Biochemist: The target is an endolysin, an enzyme that breaks down bacterial cell walls. Its sequence is: MKINQNGLDLLKRFEGVRLKPYLCPAGIATISIGCTYYPDGTKVRMTDPEISPARATEIFLNVLKHYESSVDSFTRDDITQNQFDALVSLSYNIGTGALKKSTLLKKVNADPNDKFIESQFLIWNKVNGVPVKGLTLRRQAESKLYFS

The starting minibinder, 94 residues long, is: SEKEILERVYKKIAKAQGKDPEELGKIFRKDPQKFIEYLQKEFGGLSSFSLRRGFKAILSEEERKELSKLLLKYADNLPEEAANFAYALAAYLQ

Here is the predicted structure of the unmutated complex.
Amino acid sequence: MKINQNGLDLLKRFEGVRLKPYLCPAGIATISIGCTYYPDGTKVRMTDPEISPARATEIFLNVLKHYESSVDSFTRDDITQNQFDALVSLSYNIGTGALKKSTLLKKVNADPNDKFIESQFLIWNKVNGVPVKGLTLRRQAESKLYFS
Amino acid sequence: SEKEILERVYKKIAKAQGKDPEELGKIFRKDPQKFIEYLQKEFGGLSSFSLRRGFKAILSEEERKELSKLLLKYADNLPEEAANFAYALAAYLQ
């Protein structure tokens, strides 16, 4: 299963997509959503020209392949596109390992229409036990997509 | 100690950015809130993926925990944009 426009729009809303090269915290030249290589395998350089939004999306889709494959392998075959897109967005933010071990995923596989899935998205809003507004807003948007 | 761990943190960040560690050290020692604002200016607007991967590549688990504690300690005292960044980064350091 592959992410669709609803999932892409959600990710672009909450993730910084950069059109000019920048240094990540590790000092590595980076572009788009955090890519250090272009799809053709060449390395990003700080001297590279600004890319179009369409090119940034193309590069972004390559990064997403790992998350798409992981969510697809974790979930039952009959989830909706919107449910898949919401889970990819969550997995991108919290990590595939955290999703794999989650009660959220267990509930999705037991019954993807379980109403308690909404609260299971929301609990991923904490740092050191403290709720964070930005994460709460993101979890709410992801849950809304899941049920739409 | 917390101070020794955070000294390793700003030195590693400066080294990765090609900057003088002592300049970051002066900022940190003078005012930890200004150090957080420096991080926001350098890394604000980067994706959760870039922040998570980038800091995990240069900081140990212990160093990430201490940086997260610092961010949370001062977050409510920061201007809104820097506070939002501090909360987000603390999450991605986990």
């Amino acid at each position: 299963m592959k992410i669709n426009q609803n999932g892409l729009d959600l990710l672009k809303r909450f993730e910084g997509v950069r059109l000019k090269p920048y240094l990540c915290p590790a000092g590595i030249a980076t572009i788009s959503i955090g890519c250090t290589y272009y799809p053709d395998g060449t390395k990003v350089r700080m001297t590279d020209p600004e890319i179009s939004p369409a090119r940034a999306t193309e590069i972004f889709l390559n990064v997403l392949k790992h998350y798409e494959s992981s969510v697809d392998s974790f979930t039952r075959d009959d989830i909706t596109q919107n449910q898949f897109d919401a889970l990819v967005s969550l997995s991108y933010n919290i990590g595939t390992g955290a999703l794999k071990k989650s009660t959220l995923l267990k509930k999705v596989n037991a019954d993807p229409n379980d109403k308690f899935i909404e609260s299971q998205f929301l609990i991923w809003n904490k740092v050191n036990g403290v709720p964070v507004k930005g994460l709460t807003l993101r979890r709410q948007a992801e849950s809304k997509l899941y049920f739409s | 100690s917390e101070k020794e761990i955070l000294e390793r943190v700003y030195k590693k960040i400066a080294k990765a950015q090609g900057k003088d560690p002592e300049e970051l050290g002066k900022i940190f020692r003078k005012d930890p809130q200004k150090f957080i604002e420096y991080l926001q200016k350098e890394f604000g607007g980067l994706s959760s993926f870039s922040l998570r991967r980038g800091f995990k590549a240069i900081l140990s688990e212990e160093e990430r925990k201490e940086l997260s504690k610092l961010l949370l300690k001062y977050a409510d005292n920061l201007p809104e944009e820097a506070a939002n960044f501090a909360y987000a980064l603390a999450a991605y350091l986990q």

Where do they meet?

Structural biologist: The target's site includes E15, the stretch from Y22 to A26, loop residues I33 and G34, helical Y92 to I94, and a patch around V127 and V132. All the structures and outcomes here are computed, not measured.

Biochemist: Binder F49 rests against target G34 and Y92, and binder S50 hydrogen-bonds to target Y22. What do you predict for F49L+S50Y, both in helix 4?

Structural biologist: Probably weaker engagement, so the start remains the reference, the best design so far. L49 keeps only target Y92, Y50 trades the Y22 bond for contact with G34, and binder R52 loses its bond to target Y92's backbone. Tyrosine may be too bulky, but this design cannot separate the replacements.

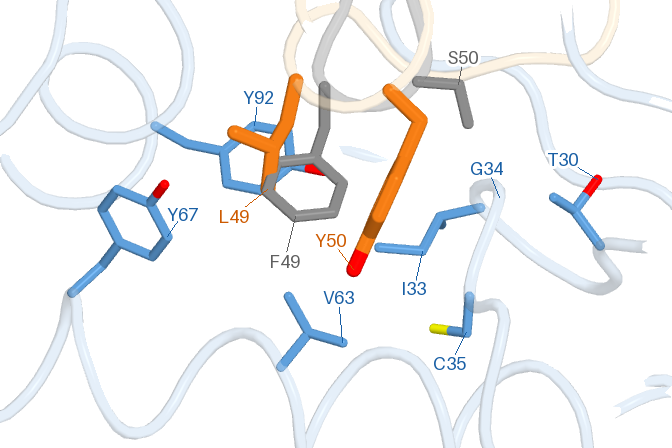
F49L+S50Y, with old side chains gray, new ones orange, and target residues, including G34 and Y92, blue. The close-ups each come from a single predicted structure, whose polar contacts are dashed; the description keeps to bonds found in a majority of the models.

Biochemist: Binder A57, in helix 4, grazes target A26. Does A57L strengthen binding?

Structural biologist: No; predicted binding about matches the reference, which stays. Leucine sits more fully against A26, apparently to little benefit.

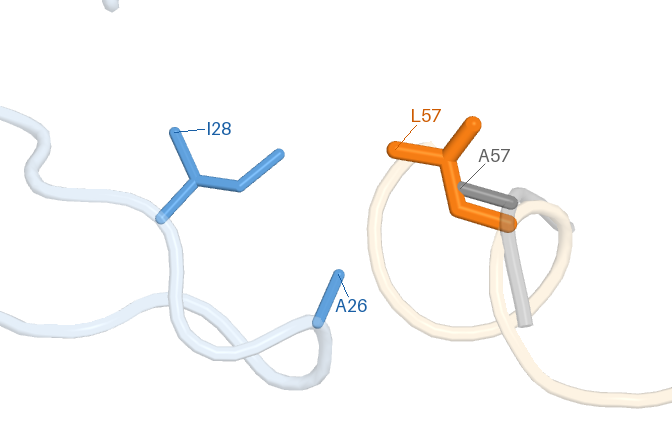
A57L beside target A26 and I28.

Biochemist: Binder F43, in helix 3, lies against target P25. Might F43M bind more poorly?

Structural biologist: Yes, poorer binding is expected. Methionine still meets P25, joined by binder L46, but binder S47 loses its bond to target I33. A flat aromatic ring may suit proline better than a flexible chain does.

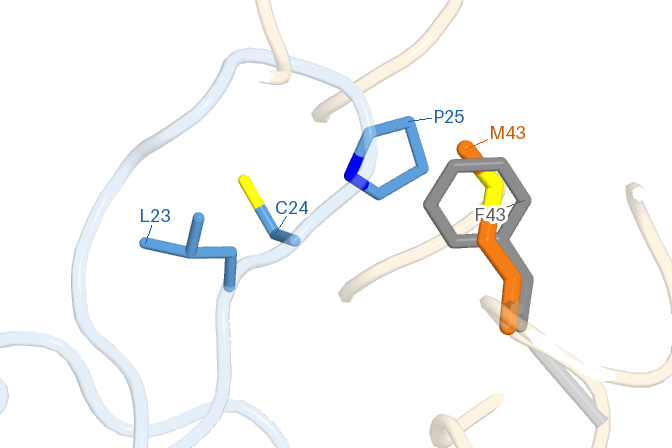
F43M beside target L23, C24 and P25.

Biochemist: Binder loop residue S47 nestles against target E15 and I33, hydrogen-bonding to the I33 backbone. What should S47K do?

Structural biologist: Probably weaken engagement greatly. No reliable bound arrangement emerges, so the new contacts are unknown. Lysine may be too long for the space serine occupies.

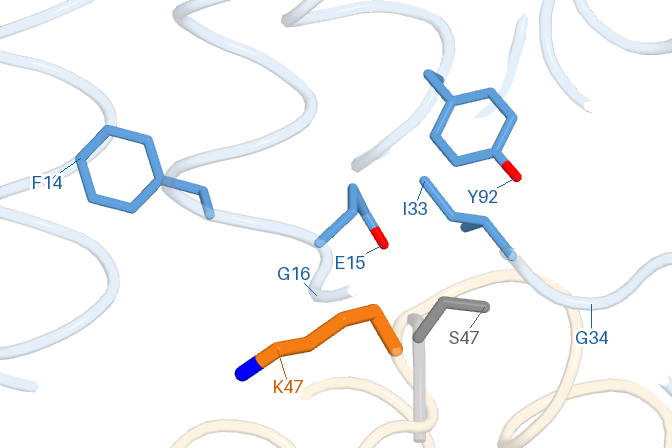
S47K with target E15, I33 and G34.

Biochemist: Binder S48, in helix 4, hydrogen-bonds to target E15 through both backbone and side chain. Does S48R bring stronger binding?

Structural biologist: No, predicted binding weakens sharply, and the binder cannot be placed with confidence. Arginine complements glutamate in charge, but its size presumably outweighs that.

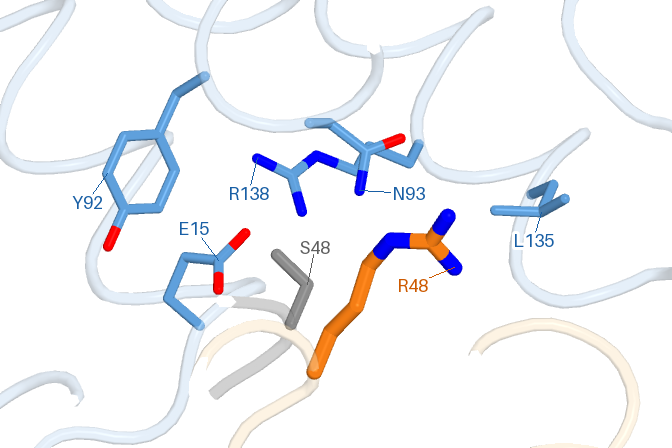
S48R with target E15, N93 and R138.

Biochemist: Binder A88, in helix 6, has no consistent target contact. Might A88E bind more poorly?

Structural biologist: No; it should bind better, and it becomes the reference. E88 just brushes target G134. The backbone of binder G44 gains a hydrogen bond to target R18, while binder R52 loses its bond to target Y92. Longer-range electrostatics might help, but the local contact explains little.

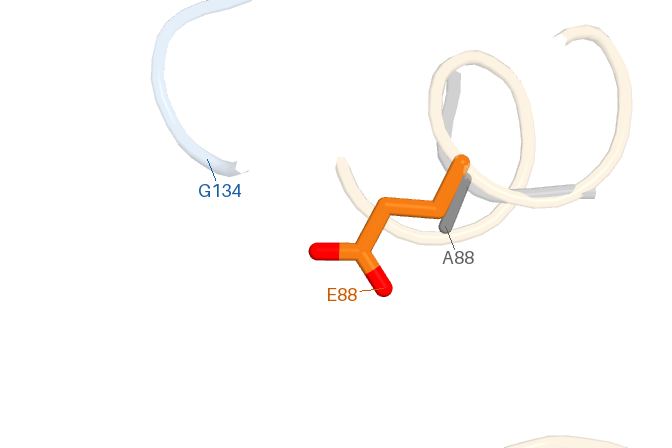
A88E beside target G134.

Biochemist: Binder R52, in helix 4, bonds to the backbone of target N93 and leans on I94. The binder's own Y92, in helix 6, also bonds to N93. What is the forecast for R52A+Y92L?

Structural biologist: Probably much weaker engagement. Neither new residue holds a target contact. Binder L51 settles against target P25, but binder Q17 and S47 lose bonds to the P25 and I33 backbones. Removing the polar links to N93 is a plausible cause, though each replacement's share is unclear.

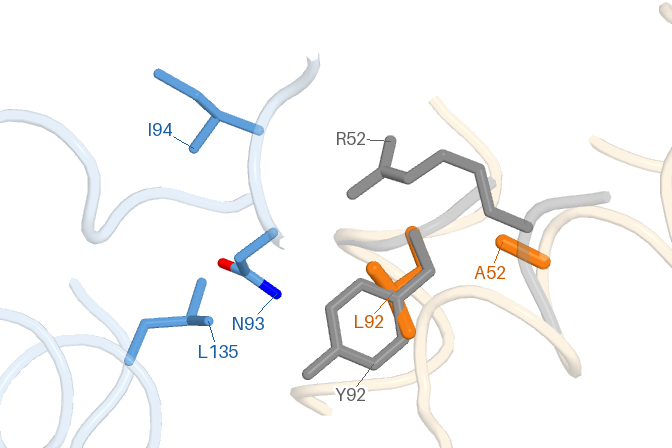
Binder R52A+Y92L with target N93, I94 and L135.

Biochemist: Binder L51, in helix 4, lightly touches target P25, as binder A90, in helix 6, does target V127. Does L51K+A90Y improve on the reference?

Structural biologist: No, modelled binding is far weaker, with no trustworthy placement. A charge near proline or a bulky ring near valine could be responsible, or both.

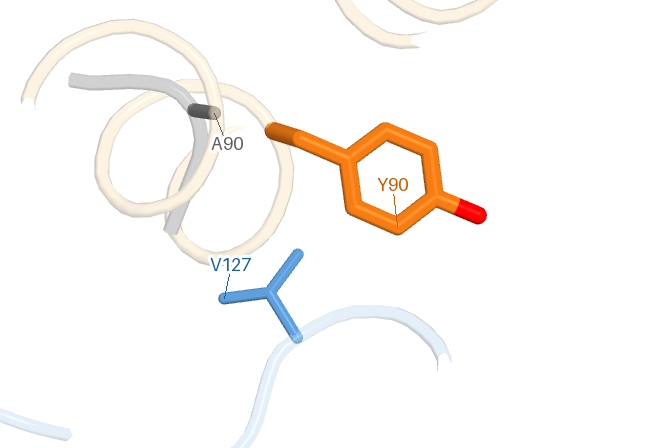
A90Y beside target V127.

Biochemist: Binder R52 still holds target N93 and I94 in the reference. Might R52D bind more poorly?

Structural biologist: Yes, much poorer binding is expected. Aspartate makes no lasting contact, and binder S47 and R53 lose their bonds to the backbones of target I33 and G34. It is probably too short, and it cannot donate a hydrogen bond to a backbone carbonyl as arginine can.

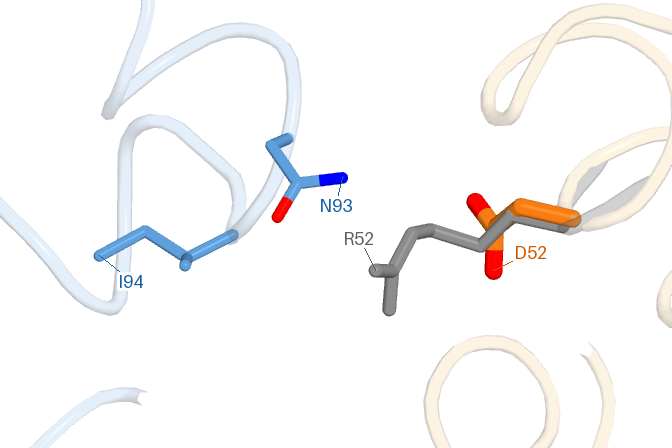
R52D with target N93 and I94.

Biochemist: Binder S50 bonds to target Y22, while the binder's terminal Q94 skims target K126, V127 and N128. What follows from S50A+Q94N?

Structural biologist: Probably no real change in engagement, so the reference stands. A50 lightly touches target Y22, P25, I33 and G34, and N94 skims only V127. Serine's bond looks dispensable, unless the replacements offset each other.

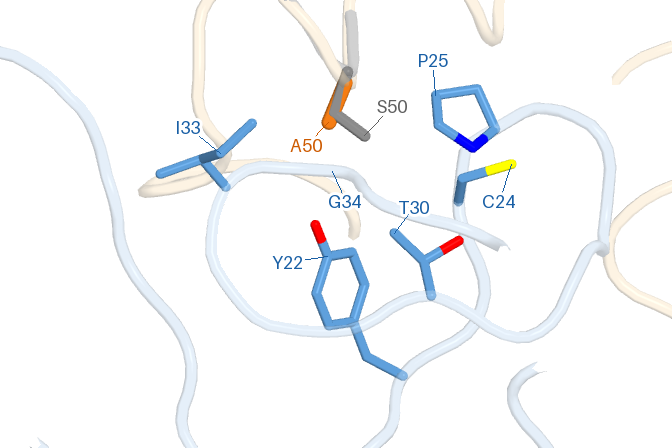
S50A among target Y22, P25, I33 and G34.

Biochemist: In the reference, binder S48 hydrogen-bonds to target N93 as well as E15. Does S48H bring stronger binding?

Structural biologist: No, predicted binding falls steeply. Histidine keeps both bonds to E15 and rests against it, but the N93 bond disappears. Since arginine also fares badly, this spot probably needs a small side chain, and reaching E15 is not enough.

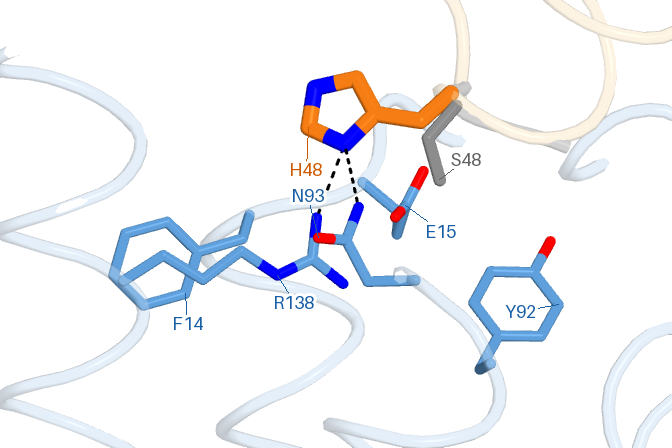
S48H with target E15, Y92 and N93.

Biochemist: Binder S50 is still hydrogen-bonded to target Y22. Might S50D bind more poorly?

Structural biologist: No; better binding is expected, and S50D joins A88E in the reference. Aspartate both hydrogen-bonds to Y22 and presses against it. Binder Y92 gains contact with target L135, and binder Q94 bonds to the backbone of target K126, although binder S47 and R53 lose their bonds to the target backbone. A compact carboxylate may be a better acceptor for the tyrosine hydroxyl.

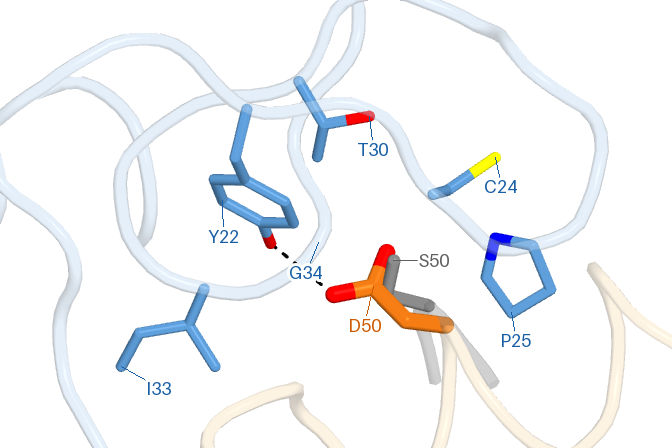
S50D among target Y22, P25, I33 and G34.

Biochemist: Binder L24, in helix 2, makes no persistent contact with the target. What do you predict for L24Q?

Structural biologist: Probably about the same engagement, so the reference is unchanged. Glutamine finds no regular target partner either, which is likely why the added polarity matters little.

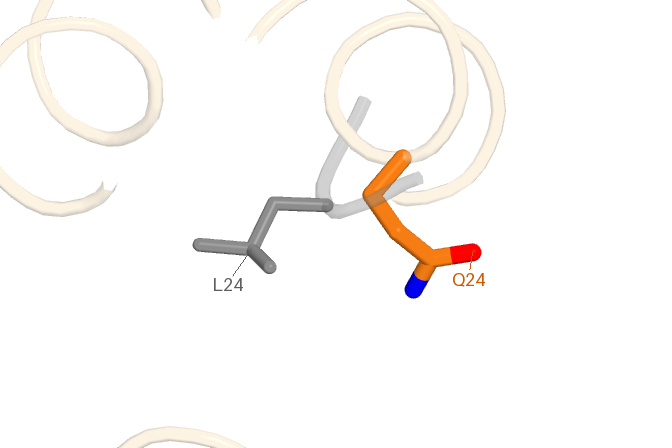
L24Q, with no target residue near enough to be drawn.

Biochemist: Binder F49 lies against target G34 and Y92, and binder Y87, in helix 6, against target V132. Does F49L+Y87L strengthen binding?

Structural biologist: Yes, stronger binding is predicted, and both replacements enter the reference. L49 keeps target Y92 but gives up G34, and L87 still meets V132. Binder R53 regains its bond to the G34 backbone, while binder S48 and A90 settle against target N93 and V127, respectively. The smaller leucines may let the helices seat more closely, though neither can be credited alone. F49L also appears in the poorer F49L+S50Y design, which casts suspicion on Y50 there, but the backgrounds differ.

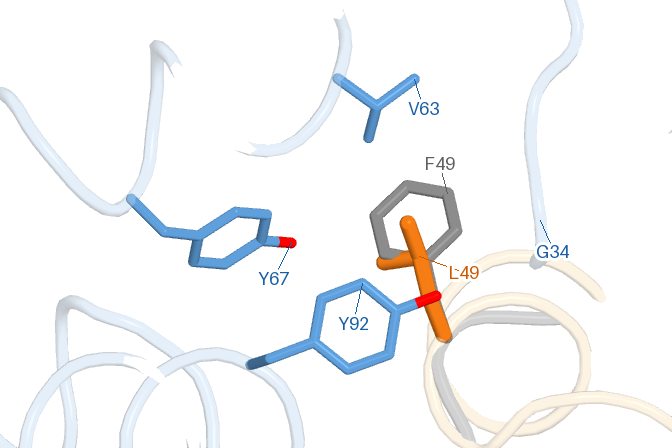
F49L with target G34, V63, Y67 and Y92.

Biochemist: Binder R52 now bonds to the backbones of target Y92 and N93 and leans on I94. Might R52L bind more poorly?

Structural biologist: Yes, poorer binding is expected, so arginine stays. Leucine only grazes N93. Binder A91 gains contact with target V127, but binder S48 loses its hold on N93, and binder S47 no longer rests against target E15. Like alanine and aspartate, leucine lacks arginine's reach and side-chain hydrogen-bond donors, which is the likely trouble.

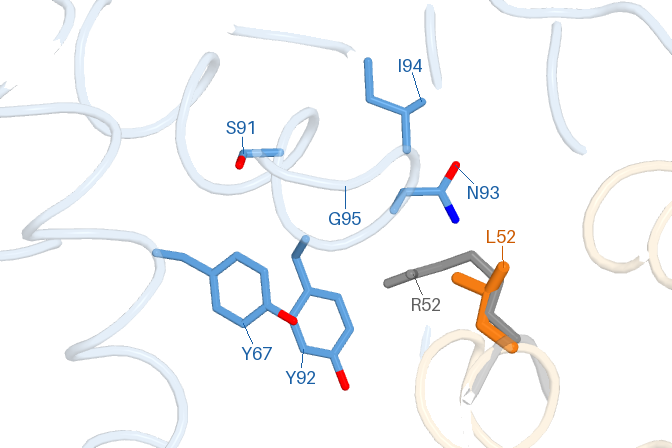
R52L with target Y92, N93 and I94.

Biochemist: Which design comes out best overall?

Structural biologist: The one carrying F49L+S50D+Y87L+A88E. It is predicted to bind far better than the start, with a confidently modelled interface. Its sequence is: SEKEILERVYKKIAKAQGKDPEELGKIFRKDPQKFIEYLQKEFGGLSSLDLRRGFKAILSEEERKELSKLLLKYADNLPEEAANFALELAAYLQ

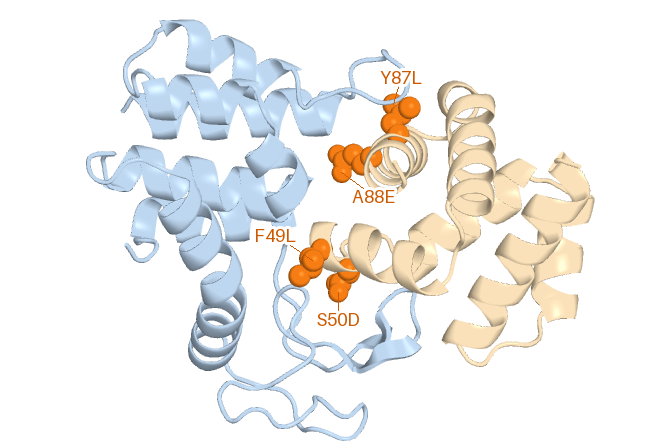
The final complex, with the target pale blue, the binder pale orange, and the side chains of F49L+S50D+Y87L+A88E as orange spheres.

Biochemist: What does this target want from a binder?

Structural biologist: The predictions favor an interface centred on binder helix 4 and the loop before it. They favor small serines at 47 and 48 beside target E15, aspartate at 50 for target Y22, and arginine at 52 to reach the backbone of target Y92 and N93. Around that core, they prefer phenylalanine to methionine at binder 43, against target P25. Leucines at binder 49 and 87 are favored as a pair, against target Y92 and V132, and so is glutamate at binder 88, for less clear reasons.

They argue against long or bulky side chains at binder 47 and 48, and against shorter acidic or nonpolar ones at 52. The combinations F49L+S50Y, R52A+Y92L and L51K+A90Y are also disfavored, without the blame being settled on one member. Extra contact alone, as with A57L, need not improve predicted binding.